# A Minibinder Against a SnoaL-like Domain: Side Chains at the Interface

The target was a SnoaL-like domain-containing protein from *Ferruginibacter* sp. The surface to be covered mixes greasy, aromatic and charged side chains contributed by helices, strands and loops. The binder was an 89-residue minibinder with three helices.

Target sequence: MIKNKLMLLIAICMLSLNSPAQVKSNNKNMYQNIANSIFNGWQTGEAGRGYYNFKKYVVADGFQYFSHPLLGNYSGKEAYEKLIGLVKEREVKPNMLKFSNIISYQHNNSFCFQFDSEGKVADGFDYKGYNIIQLEIKEGKLIGFREYFGYINPSWFK

Starting binder sequence: GDVTLQQLKAVLDEAERLAARRGPGDRRAQRILDEARQIFGQVLMAYQQFRGAVSSASSPEEAEELERRFRAYKREERARMLELREQLE

Co-folded model of the target and the binder:
Amino acid sequence: MIKNKLMLLIAICMLSLNSPAQVKSNNKNMYQNIANSIFNGWQTGEAGRGYYNFKKYVVADGFQYFSHPLLGNYSGKEAYEKLIGLVKEREVKPNMLKFSNIISYQHNNSFCFQFDSEGKVADGFDYKGYNIIQLEIKEGKLIGFREYFGYINPSWFK
Amino acid sequence: GDVTLQQLKAVLDEAERLAARRGPGDRRAQRILDEARQIFGQVLMAYQQFRGAVSSASSPEEAEELERRFRAYKREERARMLELREQLE
């Protein structure tokens, strides 16, 4: 009798812990994990180990935007094709980059990763950059990709 | 006229030579050289992105616009690299 009342109390507490706010928090953690996986897949590709772990999250259906400061802004199917075209070029001529100082931020389903990148780019040239990638995620898939790669003139920090 | 990646590399190679003349202890010369290296690296990354976008262009007009944007970008970055090289002279 005491054992049964304790099990019922535990079950009631477990149900209370699954409140709408707690369920919403669990979904946020799931999207954070997915965003981290997508970013790690990008990092693996830029390290010359292939983009499979990035590409598996990228689907044509429902893809929304690809934005790049030099290439422009694209939507829908065209945005998907631009992102995949970028990846294909980098698979042919892979970079050997190491990311460091990674900081991420989240607002709703948008995840922004700030990081430093250093190493060799295609053709063996040295590269050092300060970068931001924004990921838009819906239903466990990447639906938006915005890249900022920056030249930062050191004289601006005097 | 279109700026080639080889022409940009030649500007960088001269900057390397000029910085070497000043010696490894010239911290200002080394910072200038590092900036030139970063500019060239950014152009290489942009080239990869440009080729990817052109390969998926939906029309000859889009491909031409992308090429025009990349030519303008290379011109701007060449000018910046030349300014840095002059600071090493």
């Amino acid at each position: 009798m005491i054992k049964n009342k304790l099990m019922l109390l535990i079950a009631i507490c477990m149900l209370s812990l699954n409140s709408p706010a707690q369920v919403k928090s669990n979904n946020k953690n799931m999207y954070q994990n997915i965003a981290n996986s997508i970013f790690n897949g990008w990092q693996t590709g830029e390290a010359g180990r292939g983009y499979y772990n990035f590409k598996k999250y990228v689907v044509a259906d429902g893809f929304q935007y690809f934005s790049h400061p030099l290439l422009g802004n694209y939507s829908g199917k065209e945005a998907y094709e631009k992102l995949i075209g970028l990846v294909k070029e980098r698979e042919v001529k892979p970079n050997m980059l190491k990311f460091s100082n990674i900081i991420s931020y989240q607002h709703n389903n948008s995840f922004c990763f700030q990081f430093d990148s250093e190493g060799k780019v295609a053709d063996g040239f040295d590269y050092k950059g300060y970068n931001i990638i924004q990921l838009e995620i819906k239903e466990g898939k990447l639906i938006g990709f915005r890249e900022y790669f920056g030249y930062i003139n050191p004289s601006w920090f005097k | 006229g279109d700026v080639t990646l080889q022409q940009l590399k030649a500007v960088l190679d001269e900057a390397e030579r000029l910085a070497a003349r000043r010696g490894p202890g010239d911290r200002r010369a080394q910072r200038i050289l590092d900036e030139a290296r970063q500019i060239f690296g950014q152009v290489l990354m942009a080239y990869q992105q440009f080729r990817g976008a052109v390969s998926s262009a939906s029309s000859p007009e889009e491909a031409e616009e992308l090429e025009r944007r990349f030519r303008a970008y290379k011109r701007e970055e060449r000018a910046r690299m030349l300014e840095l090289r002059e600071q090493l002279e």

On the target's helices, this surface offers the acids Glu46, Glu78, Glu81 and Glu89, the bases Lys82 and Arg90, and the greasy Leu86 and Trp156. Strands add Tyr65, Leu97, Tyr130 and Glu147. Loops bring Leu70, Leu71, Tyr74, Phe125, Tyr127, Phe149 and Tyr151. A binder therefore has to satisfy both oily patches and charges.

Structures and binding effects alike were computed with a model, not measured in the laboratory, so whether any design really binds is unknown. Each trial altered the running best, and its changes were kept only if the result ranked better. The starting binder had no reliably modelled placement on the target, so its contacts could not be described.

## The faces of the three helices

The first trial combined p.Lys9Leu + p.Glu35Ser + p.Ile39Leu. It ranked worse than the starting binder, which remained the running best. Helix 1 lost a positive charge and helix 2 a negative one, while position 39 stayed greasy. Neither version was placed with confidence, so contacts cannot explain the result.

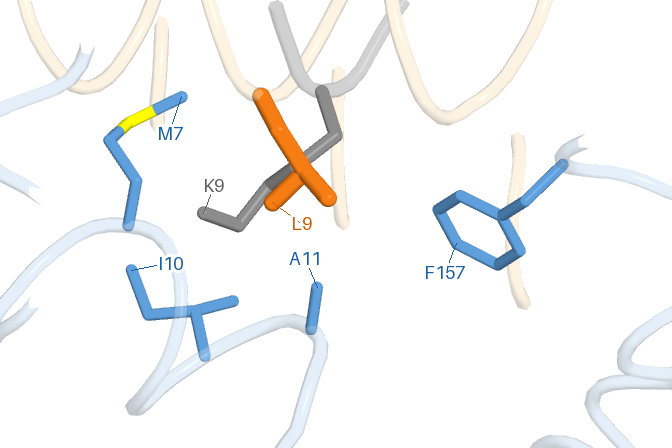
Close-up of p.Lys9Leu, with the old binder laid onto the new pose: old side chain gray, new one orange, and the target's Met7, Ile10, Ala11 and Phe157 blue. Only one of the repeated predictions is pictured each time, with dashes for its possible hydrogen bonds; a bond that most other predictions lack is treated as absent in the text.

The second trial made four changes on helix 2: p.Gln38Glu + p.Phe50Tyr + p.Arg51Tyr + p.Ser55Arg. Predicted binding was reduced, and none was carried forward. The set added an acid at 38, a hydroxyl at 50 and a base at 55, and replaced the base at 51 with an aromatic ring. With no trustworthy pose before or after, the cause stays open.

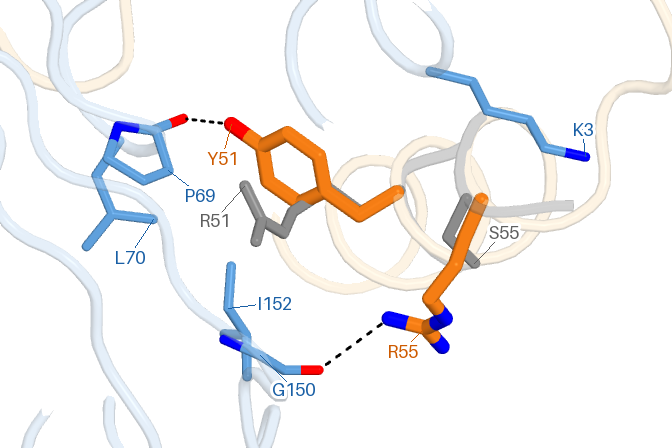
Close-up of p.Arg51Tyr and p.Ser55Arg, with the old binder laid onto the new pose, near the target's Lys3, Pro69, Leu70, Gly150 and Ile152.

Next came p.Lys9Ser + p.Ala57Gly + p.Glu62Asp, spread over helix 1, the loop after helix 2, and helix 3. This version also ranked worse, leaving the starting binder in place. Lysine gave way to a small polar residue, the loop lost a methyl group, and position 62 kept its negative charge on a shorter side chain. No dependable contacts were available to separate these effects.

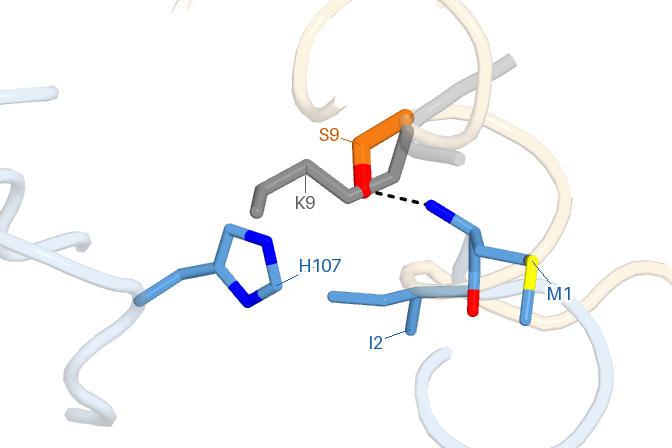
Close-up of p.Lys9Ser, with the old binder laid onto the new pose, near the target's Met1, Ile2 and His107.

The fourth trial returned to helix 2 with p.Ile39Tyr + p.Gly41Ala + p.Leu44Lys + p.Gly52Gln. Predicted affinity was lower, and all four changes were dropped. Two glycines gained side chains, isoleucine became a larger aromatic residue, and greasy Leu44 became a charged lysine. The placement was uncertain in both versions, so none of the four can be blamed individually.

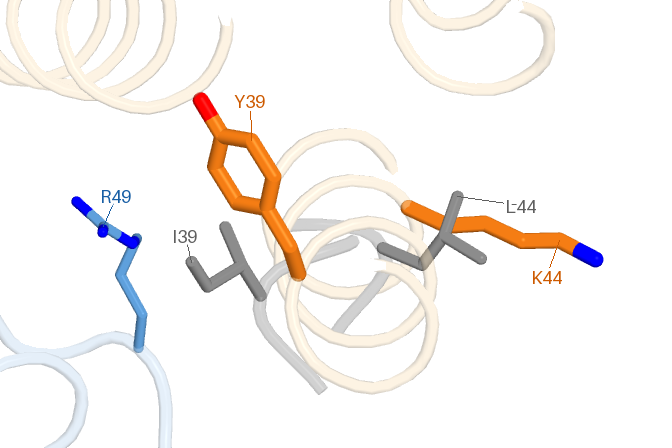
Close-up of p.Leu44Lys and p.Ile39Tyr, with the old binder laid onto the new pose, near the target's Arg49.

The fifth trial joined p.Glu35Arg on helix 2 to p.Glu62Asp + p.Tyr73Phe on helix 3. The modelled interface deteriorated, and the starting binder was retained. Charge was reversed at 35 and preserved at 62, while position 73 kept its ring but lost its hydroxyl. Again, there was no secure pose from which to draw a reason.

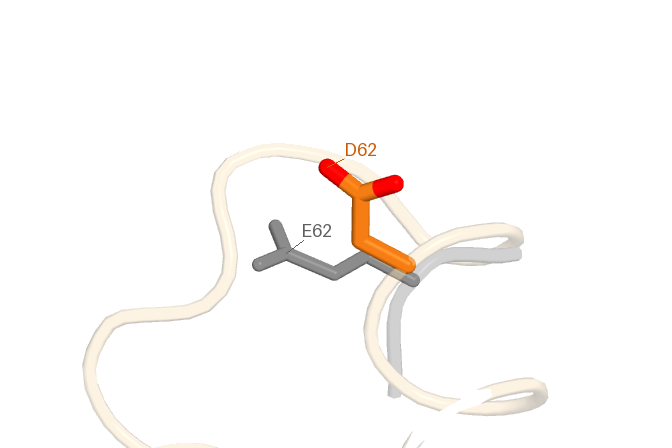
Close-up of p.Glu62Asp, with the old binder laid onto the new pose; no target residue is close enough to be drawn.

In the sixth trial, helix 2 received p.Met45Gln + p.Gln49Ile + p.Ala53Asp. The design ranked worse and was set aside. Polarity rose at 45, fell at 49, and gave way to a full negative charge at 53. Both versions lacked a confident placement, so the contacts do not say which change mattered.

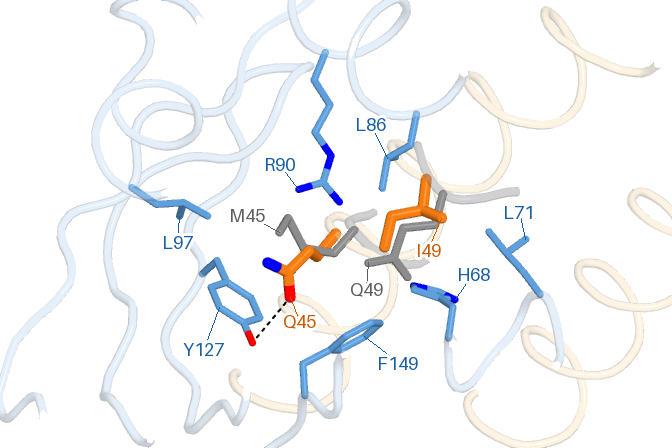
Close-up of p.Met45Gln and p.Gln49Ile near the target's His68, Leu71, Leu86, Arg90, Leu97, Tyr127 and Phe149.

## The Leu86 patch and the Lys82 edge

The seventh trial combined p.Gln49His + p.Ala53Phe + p.Ser56Ala on helix 2 with p.Glu76Leu on helix 3. Predicted binding was greatly improved, and all four changes entered the running best. The model now gave a definite placement. His49 lay against the target's Leu86, Glu147 and Phe149 and hydrogen-bonded to Arg90 and Glu147. Phe53 contacted Tyr65, Ser67, Tyr74, Lys82 and Leu86, Ala56 rested on Lys82, and Leu76 only grazed Asn153 and Trp156. The large aromatic surface of Phe53 probably suited this greasy patch, although the trial did not isolate it.

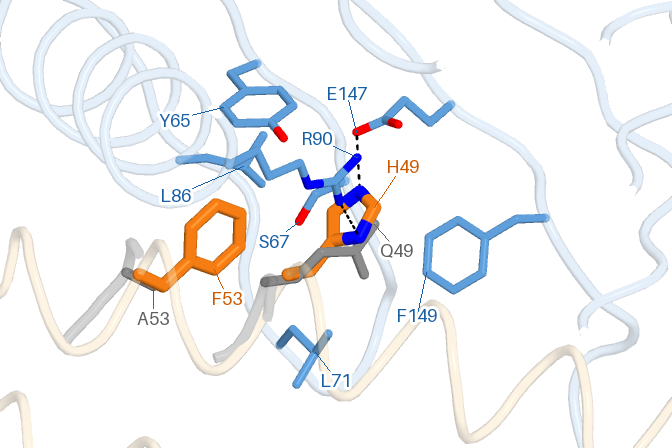
Close-up of p.Gln49His and p.Ala53Phe near the target's Tyr65, Ser67, Leu71, Leu86, Arg90, Glu147 and Phe149.

The eighth trial applied p.Tyr47Glu + p.Phe53Ala + p.Ala56Ser on helix 2 and p.Arg85Leu on helix 3. It ranked far worse than the running best, which was unchanged. Tyr47 had touched the target's Asp123; Glu47 held no steady contact. Ala53 kept only Leu71 and Lys82 as neighbours. Ser56 moved to Glu81 and hydrogen-bonded to Lys82 through both its backbone and side chain, while position 85 touched nothing steadily in either version. The pose shifted, and binder Gln48 gained hydrogen bonds to Arg90, Asn95 and the backbone of Lys93. Lost greasy contact at position 53 may have outweighed these polar gains.

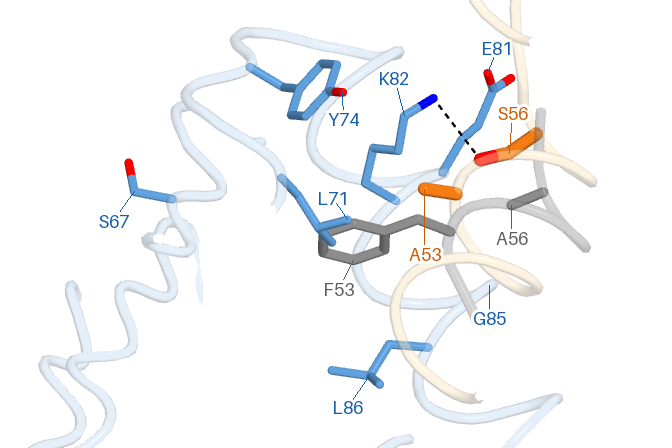
Close-up of p.Phe53Ala and p.Ala56Ser near the target's Ser67, Leu71, Tyr74, Glu81, Lys82, Gly85 and Leu86.

## The Phe125–Tyr127 loop and neighbouring charges

The ninth trial carried p.Phe40Leu + p.Phe50Trp on helix 2 and p.Glu62Leu + p.Glu77Tyr on helix 3. Predicted affinity was far lower, and nothing was kept. Leu40 still met the target's Phe125, and Trp50 made only a glancing contact with Leu71. Glu62 had formed a salt bridge with Lys82 despite lying near the like-charged Glu78; Leu62 touched Tyr74 instead. Tyr77 exchanged a hydrogen bond to Asn153 for contact with Trp156 and Phe157. Loss of the charge pairing with Lys82 is one plausible contributor.

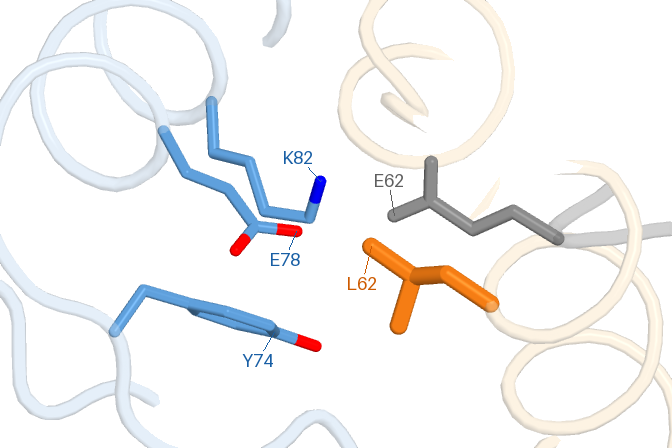
Close-up of p.Glu62Leu near the target's Tyr74, Glu78 and Lys82.

The tenth trial tested p.Leu44Lys + p.Met45Tyr + p.Arg51Ile on helix 2 with p.Glu62Trp on helix 3. The modelled interface deteriorated sharply, with no confident placement left, and the running best stood. Before the changes, Leu44 had covered the target's Phe125 and Tyr127, and Met45 had covered Tyr127 and Phe149. Arg51 had touched Lys93 and formed a salt bridge with Glu89, while Glu62 had paired with Lys82. Removing both charge pairings at once probably hurt, though the changes at 44 and 45 cannot be separated from that loss.

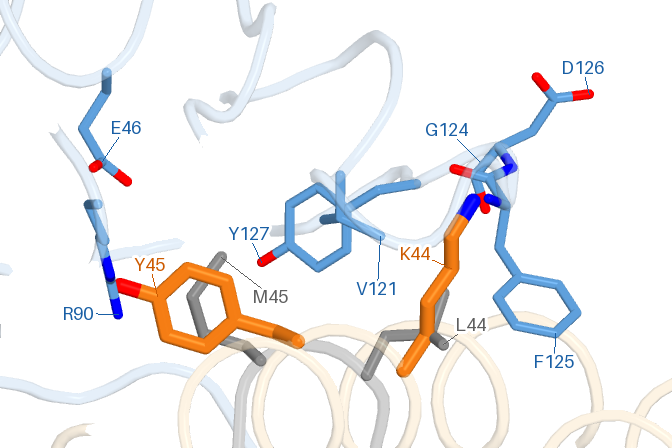
Close-up of p.Met45Tyr and p.Leu44Lys, with the variant laid onto the earlier design's pose, near the target's Glu46, Arg90, Val121, Gly124, Phe125, Asp126 and Tyr127.

The eleventh trial paired p.Met45Lys + p.Ala56Leu on helix 2 with p.Ala57Gly in the following loop. It ranked far worse, and the running best was retained. Lys45 kept its contacts with the target's Tyr127 and Phe149 and even gained a salt bridge with Glu46. Leu56 moved from Lys82 to Gly85, and Gly57 lost a faint touch on Lys82. Elsewhere, binder Gln6 came away from Phe125 and Leu44 from Tyr127. These modest losses do not fully explain so large a drop; an added salt bridge clearly did not guarantee a better prediction.

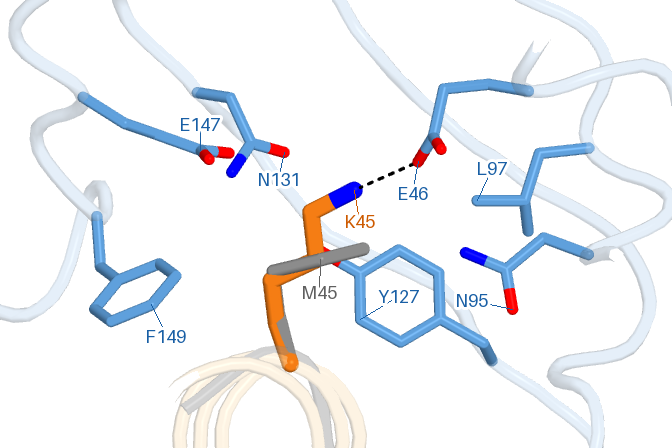
Close-up of p.Met45Lys near the target's Glu46, Asn95, Leu97, Tyr127, Asn131, Glu147 and Phe149.

## The middle of helix 2 and the Asn153 edge

The twelfth trial changed helix 2 alone, with p.Gln38Leu + p.Met45Asp + p.His49Ile. Predicted binding was greatly reduced, the confident pose disappeared, and the changes were discarded. Gln38 had rested on the target's Tyr130, Met45 on Tyr127 and Phe149, and His49 had combined greasy contacts with hydrogen bonds to Arg90 and Glu147. Isoleucine cannot form such side-chain hydrogen bonds, which may have contributed alongside the new acid at 45.

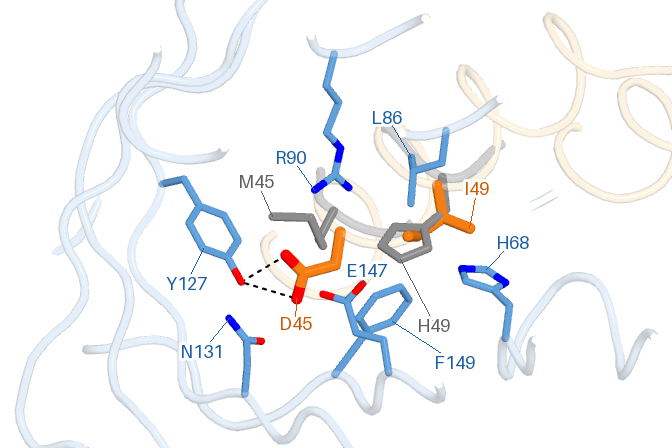
Close-up of p.His49Ile and p.Met45Asp near the target's His68, Leu86, Arg90, Tyr127, Asn131, Glu147 and Phe149.

The thirteenth trial combined p.Leu44Arg + p.Ala56Met on helix 2 with p.Leu66Tyr + p.Glu77Lys on helix 3. It ranked far worse, again without a dependable placement, so the running best was unchanged. Leu44 had lain on the target's Phe125 and Tyr127, Ala56 on Lys82, and Leu66 lightly against Leu71 and Tyr74. Glu77 had hydrogen-bonded to Asn153. Putting a charged arginine where leucine had met aromatic rings was probably unfavourable, but three other changes came with it.

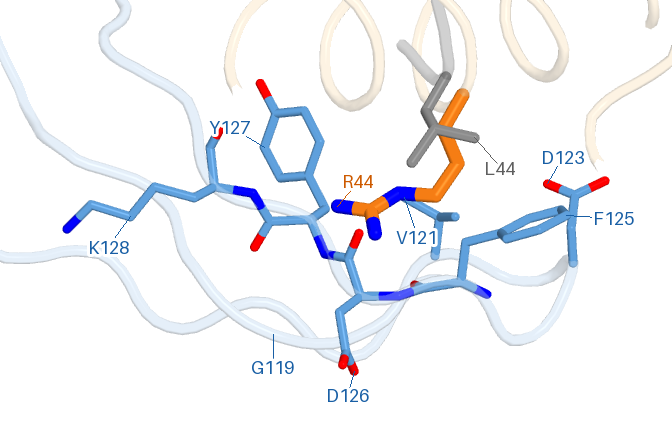
Close-up of p.Leu44Arg, with the variant laid onto the earlier design's pose, near the target's Gly119, Val121, Asp123, Phe125, Asp126, Tyr127 and Lys128.

The fourteenth trial introduced p.Phe40Val + p.Tyr47Phe + p.Arg51Phe on helix 2 and p.Glu77Asp on helix 3. Predicted affinity fell steeply, the pose became unreliable, and none was carried forward. Phe40 had met the target's Phe125, Tyr47 had met Asp123, and Glu77 had hydrogen-bonded to Asn153. Arg51 had paired with Glu89, and phenylalanine has no charge with which to replace that salt bridge, a likely part of the loss.

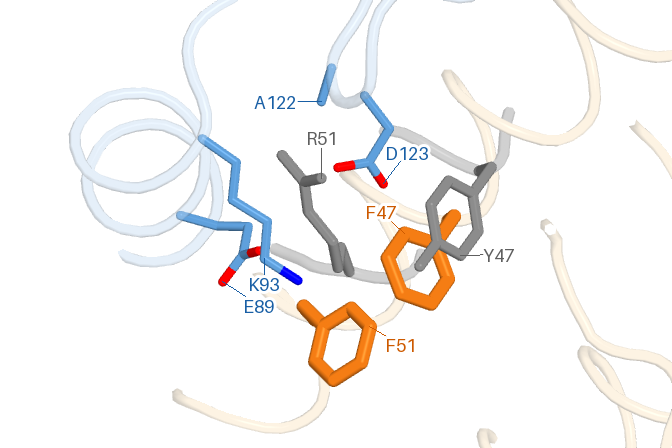
Close-up of p.Arg51Phe and p.Tyr47Phe near the target's Glu89, Lys93, Ala122 and Asp123.

## The Tyr127–Tyr151 side

The fifteenth trial joined p.Gly41Ala + p.Gln42Asn on helix 2 to p.Glu62Asp on helix 3. It ranked better than the running best, and all three changes were adopted. Ala41 turned a marginal touch into firmer contact with the target's Tyr127. Asn42 gave up Gln42's hydrogen bond to the backbone of Tyr151 and made only light contacts. Asp62 preserved the salt bridge with Lys82 and the nearby like charge of Glu78. Binder Met45 gained Val121, and Gln48 gained Glu89 and a hydrogen bond to Arg90, while Leu5 and Gln6 left Phe125 and Leu44 left Tyr127. The extra methyl at 41 may have helped, but its effect was not isolated.

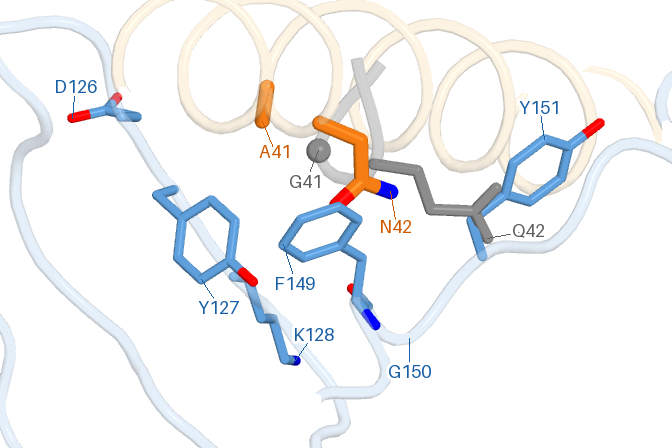
Close-up of p.Gln42Asn and p.Gly41Ala near the target's Asp126, Tyr127, Lys128, Phe149, Gly150 and Tyr151.

This last design was the overall best, ranking far better than the starting binder, with a confidently modelled interface.

Final binder sequence: GDVTLQQLKAVLDEAERLAARRGPGDRRAQRILDEARQIFANVLMAYQHFRGFVSAASSPEDAEELERRFRAYKRLERARMLELREQLE

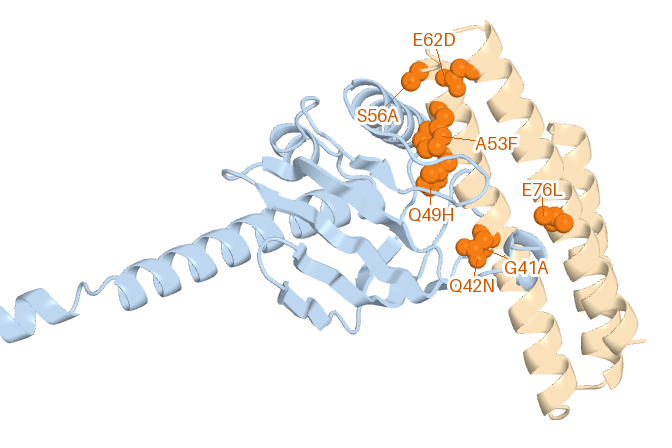
The whole final complex, with the target pale blue, the binder pale orange, and side chains that differ from the start shown as orange spheres.

## What this target wants from a binder

The predictions favored a helix 2 with a greasy face and well-placed polar groups. Phenylalanine at 53 filled the patch around the target's Tyr65, Leu71 and Tyr74; alanine and aspartate there appeared only in worse-ranked trials. Leu44, Met45 and Phe40 served the Val121, Phe125 and Tyr127 region, and polar or charged replacements at 44 and 45 never accompanied a gain. Histidine at 49 offered both greasy contact and a hydrogen bond to Glu147, which isoleucine could not match.

Charge mattered at particular places. Arg51 suited Glu89, and an acid at 62 suited Lys82, with aspartate acceptable in the final setting. Glu77 hydrogen-bonded to Asn153 and Trp156, while Leu76 added greasy contact with Trp156. Small alanines fitted at 41 and 56, although p.Gly41Ala had also appeared in a worse-ranked set.

The predictions therefore advise against charges facing Phe125 and Tyr127, greasy replacements for Arg51 or the acid at 62, and trimming Phe53. Because changes were always tested together, these remain preferences for whole combinations, not proven effects of single residues.